Scientist: A helical leucine lies in a hydrophobic patch on our target, a glycoside hydrolase from Cytophagales. How does this 89-residue minibinder meet it?

Target sequence: MARTYTGTPYRSGGTSTSGIDCSGLLYAAFNTVGLQMPRISWQQSEIGYEVEVDKVRPGDLLFFVPDKGKAGYISHTGIVTEVRSRADIRFIHASSSRGVREDNLFTDYFKGRFVKAVRPF

Starting binder: GSDEEMIKLIANLLKAFYDAVKAGKKKATFVDEDGTTYVFPYDANDKRLYKEDNFKEMVKYIREFNPNMSENEAKLFVGFMMILLKKLQ

Structure prediction before any mutation:
Amino acid sequence: MARTYTGTPYRSGGTSTSGIDCSGLLYAAFNTVGLQMPRISWQQSEIGYEVEVDKVRPGDLLFFVPDKGKAGYISHTGIVTEVRSRADIRFIHASSSRGVREDNLFTDYFKGRFVKAVRPF
Amino acid sequence: GSDEEMIKLIANLLKAFYDAVKAGKKKATFVDEDGTTYVFPYDANDKRLYKEDNFKEMVKYIREFNPNMSENEAKLFVGFMMILLKKLQ
Repeated sequence: MARTYTGTPYRSGGTSTSGIDCSGLLYAAFNTVGLQMPRISWQQSEIGYEVEVDKVRPGDLLFFVPDKGKAGYISHTGIVTEVRSRADIRFIHASSSRGVREDNLFTDYFKGRFVKAVRPF
Repeated sequence: GSDEEMIKLIANLLKAFYDAVKAGKKKATFVDEDGTTYVFPYDANDKRLYKEDNFKEMVKYIREFNPNMSENEAKLFVGFMMILLKKLQ
């Protein structure tokens, strides 16, 4: 099943005053060690190379849009933690409303918002 | 606590780990502002450590050395640590 992605990027700055998400952690961790990493999720999705979902591995990044089934911009990032099956890929992410949590890519919520998987180096 | 504090802690731990590995050390140590000590052994010759096929084992391993580390903290640390180690190769 193909997902719709238009890829009109914009900077998603300052939308949460109380939280850091995985894009912020990627930025902080890599830039602290002197490796260039953009702050914005859509820019991060351009680092490295795209990986097909059936070939993802722990450490790969997953990118999402905010609205199920709609064209939009990448605004959320997670890190693959476990590939349990072709229909159960676990990733860890940070959400301002629910905190740091592990979720399955193939739940209706995340599957409908998923754009691509990327191997960042 | 908050998720912001966890994320900032993880960033600091990743830096300490990365610096120690680059320096050829077999142990990274970080002491947070509350005085809690975190310890991350690394041995490039141990093929069980820090490999993508061993994610669950790595999380368990890290938590054995850091009993105050939550499962989600350890998962974040190991996930990002694997990315950083690939960059060093």

Colleague: Binder helices 1 and 4 both touch that residue, Leu25, while helices 2 and 3 reach the target's Arg57 and Pro58. All structures and binding outcomes here are computed, with no experiments behind them. Each trial edits the best binder so far, the reference, which changes only when a variant ranks higher.

Scientist: Is E4Q a favourable swap for binding?

Colleague: It is predicted to be neutral. Glu4, in binder helix 1, only grazes target Ile20, and glutamine makes no lasting contact.

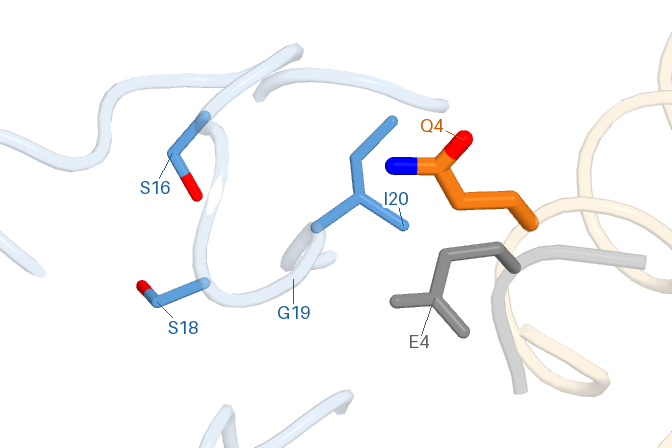
E4Q, with the old side chain gray, the new one orange, and target residues including Gly19 and Ile20 blue. Throughout, dashed lines are the polar contacts of just the one model drawn; only those that persist from model to model count as bonds in the text.

Scientist: Is K15H worth pursuing?

Colleague: No, it is expected to bind worse. Both side chains rest against target Thr32 from helix 1, so the contacts don't explain the loss.

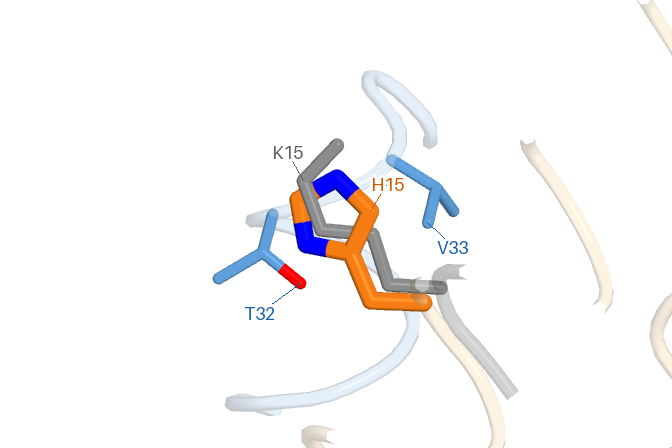
K15H beside target Thr32 and Val33.

Scientist: Does K86R raise, lower or preserve binding?

Colleague: It raises predicted binding and becomes the reference. Lys86, in binder helix 4, sits near the like charges of target Arg57 and Arg119. Arginine remains near Arg119 but hydrogen-bonds to the backbone of target Pro58, a bond its longer reach may allow.

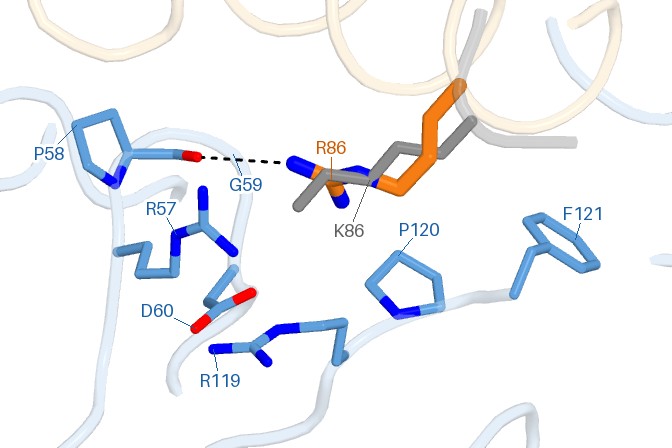
K86R with target Arg57, Pro58 and Arg119.

Scientist: Is the same swap next door, K87R, favourable?

Colleague: Neither favourable nor harmful, as modelled. Either side chain lies against target Leu35 and Phe121, probably through the hydrocarbon stem both possess.

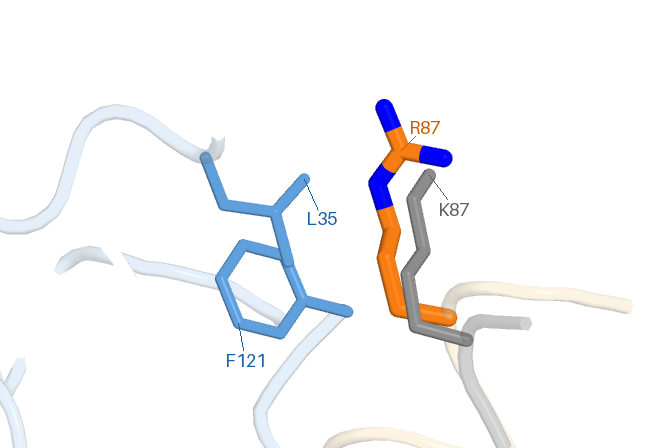
K87R with target Leu35 and Phe121.

Scientist: Is K56Q worth taking further?

Colleague: Not for binding, which is predicted to be unchanged. In helix 3, a salt bridge to target Glu82 becomes a hydrogen bond, apparently an adequate substitute.

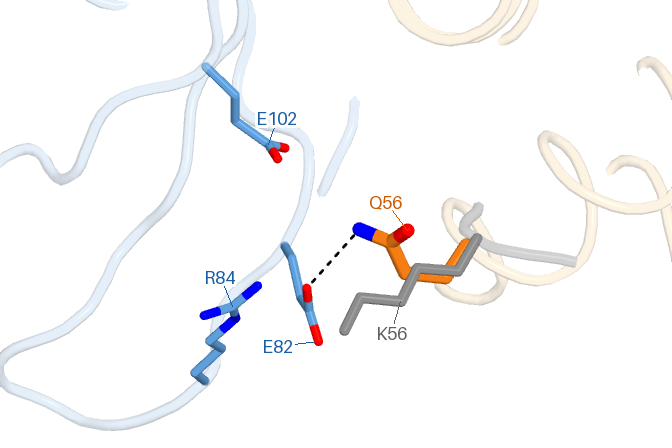
K56Q with target Glu82, Arg84 and Glu102.

Scientist: What does I7Y do to binding?

Colleague: It preserves it in the prediction. From helix 1, tyrosine keeps isoleucine's contact with target Leu25 and adds Asp21, Ala94 and Val100. Touching more of the target need not improve a design.

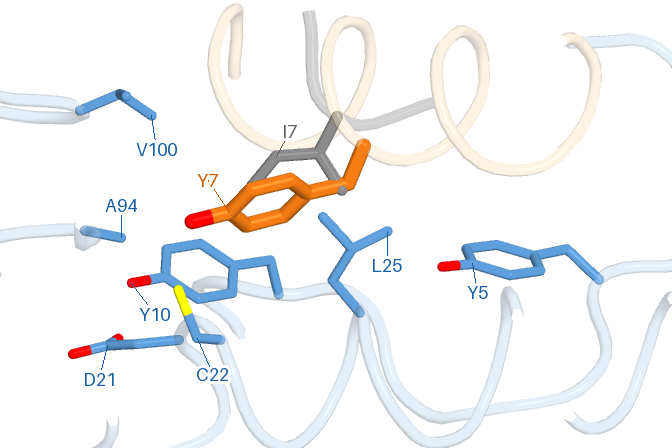
I7Y with target Asp21, Leu25, Ala94 and Val100.

Scientist: Are N72I and L76Y favourable together?

Colleague: The pair is computed to be neutral. In binder helix 4, Ile72 still touches target Val100 but loses asparagine's hydrogen bond to its backbone. Binder Tyr76 keeps target Ile92 and Val100 and adds Leu25 and Ile79, while binder Lys75 stops packing against target Glu102. Gains and losses may cancel.

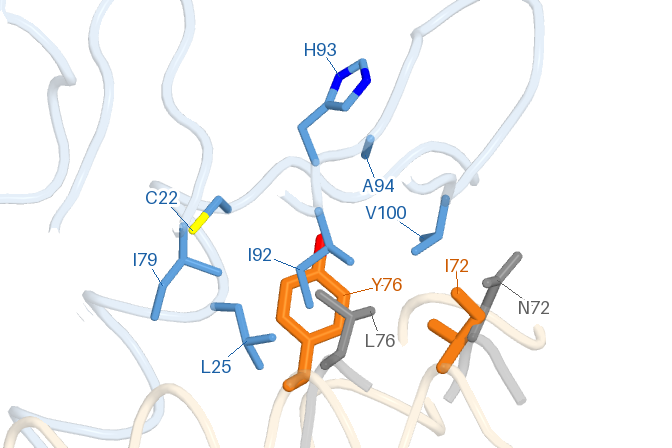
N72I and L76Y with target Leu25, Ile79, Ile92 and Val100.

Scientist: Is K75Y with R86L worth pursuing?

Colleague: No, predicted binding is far worse. These helix 4 swaps remove the side chains that form a salt bridge with target Glu102 and a hydrogen bond to target Pro58. The variant cannot be placed reliably, so its contacts are unknown, and neither swap can be blamed alone.

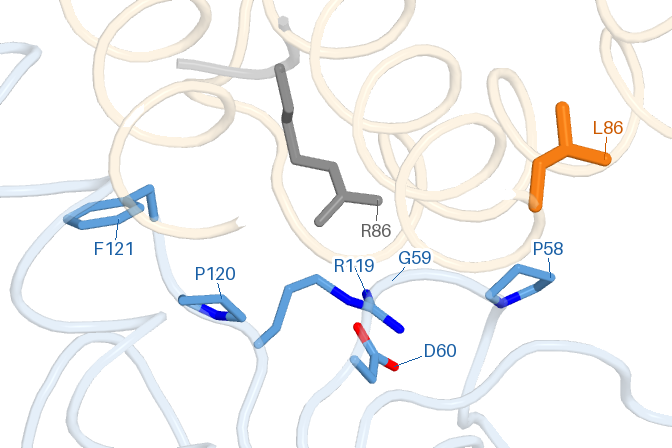
R86L, with the variant laid onto the reference pose, near target Pro58, Asp60 and Arg119.

Scientist: Do F55V and F80M together raise, lower or preserve binding?

Colleague: They raise modelled binding, and both enter the reference. In helix 3, position 55 trades target Thr81 for Pro58. In helix 4, position 80 keeps target Leu25 and Leu26 and trades Ile79 for Phe30, which binder Leu84 stops touching. Flexible methionine may fit this patch better, but the trial doesn't separate the swaps.

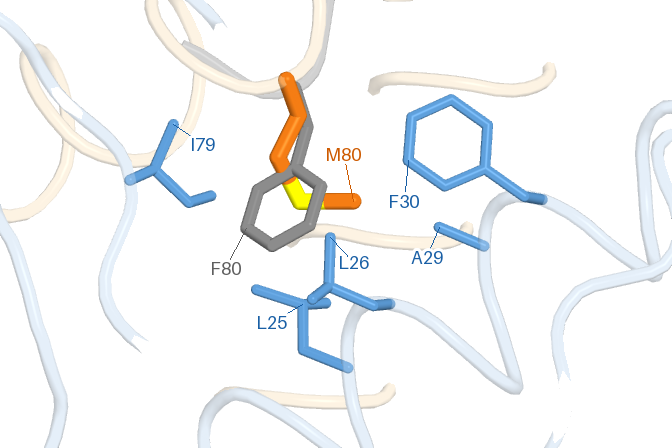
F80M with target Leu25, Leu26, Phe30 and Ile79.

Scientist: Is E52D a favourable change?

Colleague: The prediction is neutral. The shorter side chain in helix 2 loses the salt bridge to target Arg57, while binder Asp3 gains contact with target Ile20. That bridge seems dispensable here.

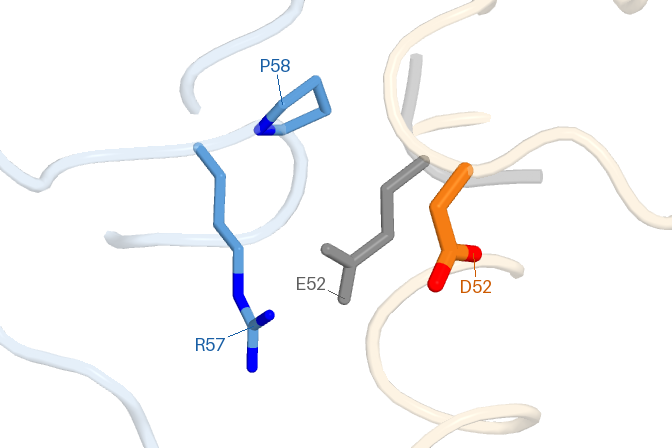
E52D with target Arg57 and Pro58.

Scientist: Does M82F merit pursuing?

Colleague: No, it is predicted to bind worse. Met82, in binder helix 4, brushes target Pro58 and Gly59; phenylalanine finds no stable partner, and the pose shifts. Binder Ile10 and Leu76 leave target Leu25, and binder Glu52 loses its salt bridge. New contacts with target Thr32 and Phe30 apparently don't compensate.

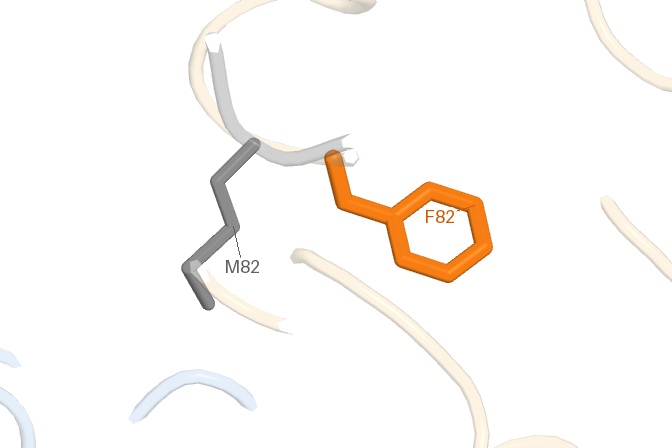
M82F, with the old binder laid onto the new pose and no target residue close enough to draw.

Scientist: How does I7L affect binding?

Colleague: Computed binding is preserved. Leucine, similarly sized and hydrophobic, keeps target Leu25 and also reaches Ile20.

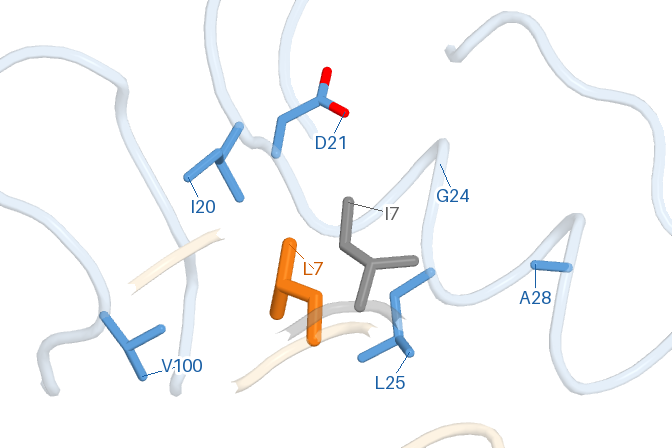
I7L with target Ile20 and Leu25.

Scientist: Would Y18E be favourable?

Colleague: It is modelled as neutral. Glutamate still meets target Val33 from helix 1, so the ring seems unnecessary. Elsewhere, changes run both ways: binder Asp3 gains a hydrogen bond to the backbone of target Ser96, for instance, while binder Met6, Ala11 and Leu14 lose packing contacts.

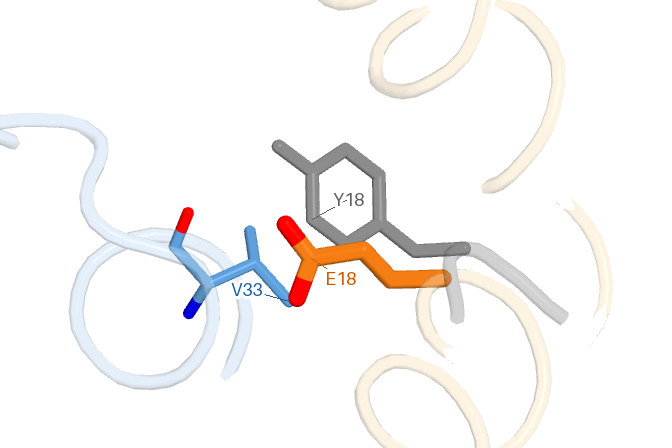
Y18E beside target Val33.

Scientist: Is S2H with L76K worth pursuing?

Colleague: No, it is expected to bind far worse. Position 2, in helix 1, has no settled contact either way. Binder Lys76 meets target Leu25, Ile92 and Val100 as leucine does, while binder Lys75 loses Ile92. Burying a charge among hydrophobic residues is the likely cost, though L76K isn't tested alone.

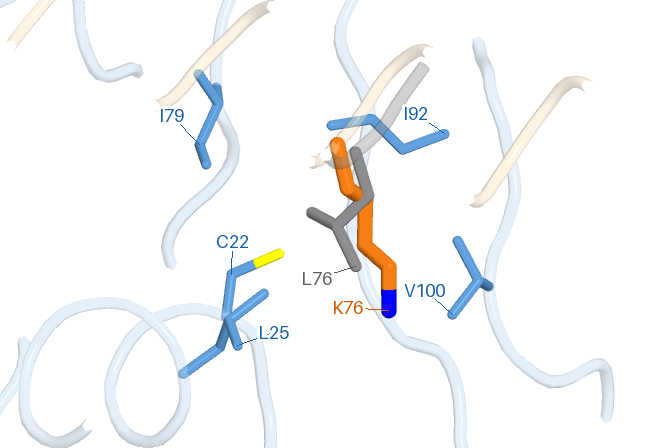
L76K with target Leu25, Ile92 and Val100.

Scientist: Does I10F raise, lower or preserve binding?

Colleague: It raises predicted binding and joins the reference. Both side chains lean on target Leu25 from helix 1, and binder Met80 loses target Leu26, so the contacts leave the gain unexplained.

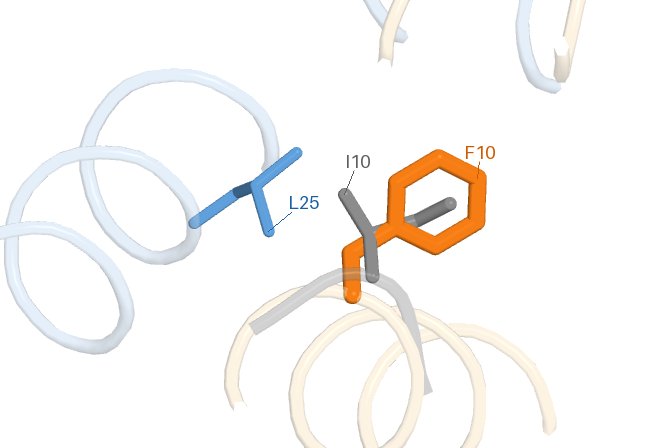
I10F beside target Leu25.

Scientist: Is D46M favourable?

Colleague: Yes, the prediction is favourable, and it is carried forward. Neither side chain, in helix 2, holds a target contact. However, binder Asp53, in a loop, takes over from Glu52 in bridging to target Arg57 and touching Pro58, suggesting an indirect effect.

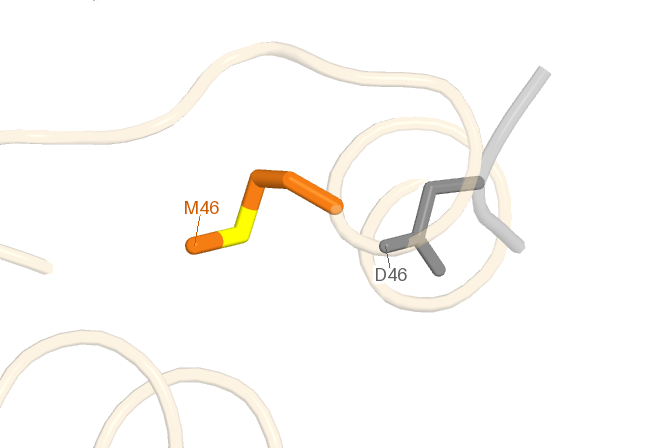
D46M, with the old binder laid onto the new pose and no target residue near enough to show.

Scientist: Is F10E worth following up?

Colleague: Not for binding; the computed result is about the same. Glutamate also rests on target Leu25, which cautions against crediting phenylalanine's earlier gain to its ring.

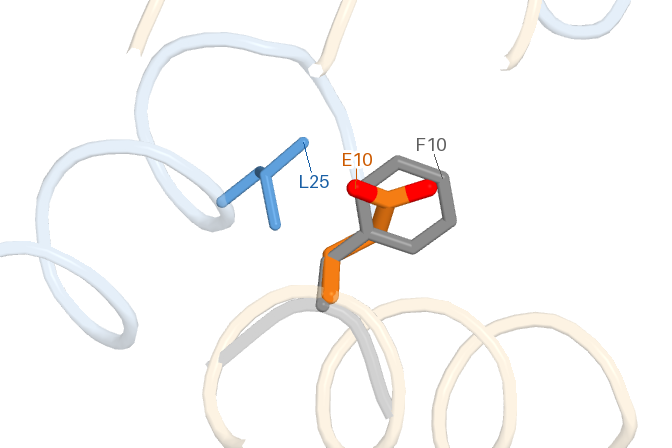
F10E beside target Leu25.

Scientist: What do D3Y and K75E together do to binding?

Colleague: They are predicted to preserve it. In helix 1, position 3 exchanges a hydrogen bond to the target backbone at Ile20 for bonds at Ser95 and Ser96. Binder Glu75 faces target Glu102 with a like charge instead of a salt bridge, but hydrogen-bonds to target Thr81. These effects may offset each other.

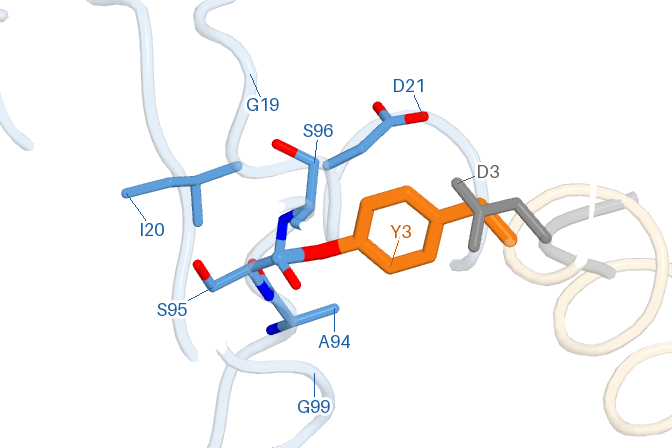
D3Y with target Ile20, Ala94, Ser95 and Ser96.

Scientist: Is D53G a favourable swap?

Colleague: Neutral, by prediction. Glycine loses the bridge to target Arg57 and scarcely reaches Pro58. Binder Arg86 gives up bonds to target Pro58 and Asp60 for the Pro120 backbone, and binder Lys87 bonds to the backbone of target Phe121, perhaps compensating.

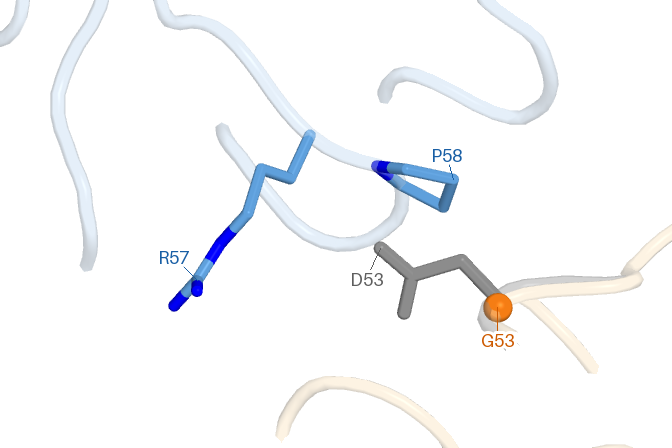
D53G with target Arg57 and Pro58.

Scientist: Which design ranks best overall?

Colleague: The one carrying K86R, F55V, F80M, I10F and D46M. It is predicted to bind far better than the start, with a confidently modelled interface.

Its sequence: GSDEEMIKLFANLLKAFYDAVKAGKKKATFVDEDGTTYVFPYDANMKRLYKEDNVKEMVKYIREFNPNMSENEAKLFVGMMMILLRKLQ

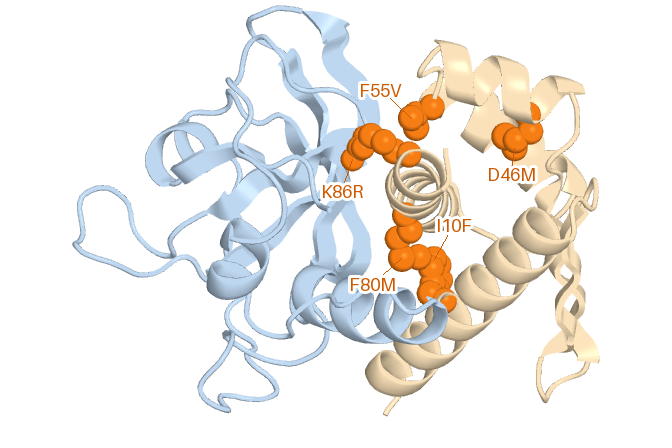
The final complex, with the target pale blue, the binder pale orange and side chains that differ from the start as orange spheres.

Scientist: What does this target want from a binder?

Colleague: The predictions favour a hydrophobic centre: binder Ile7, Phe10, Leu76 and Met80 around target Leu25, with binder Leu14 and Ile83 against target Phe30. Position 7 accepts leucine or tyrosine, and positions 10 and 18 even accept glutamate. Met80 and Val55 in the binder are supported only as a pair.

At the rim, they favour arginine at binder position 86, donating hydrogen bonds to the target backbone at Pro58 and Gly59, and lysine over histidine at 15. Away from direct contact, methionine beats aspartate at 46. Individual salt bridges to target Arg57 and Glu82 look replaceable.

They argue against phenylalanine at binder position 82, against combining K75Y with R86L, and probably against a charge at 76, where target Leu25, Ile92 and Val100 appear to call for an uncharged, hydrophobic side chain.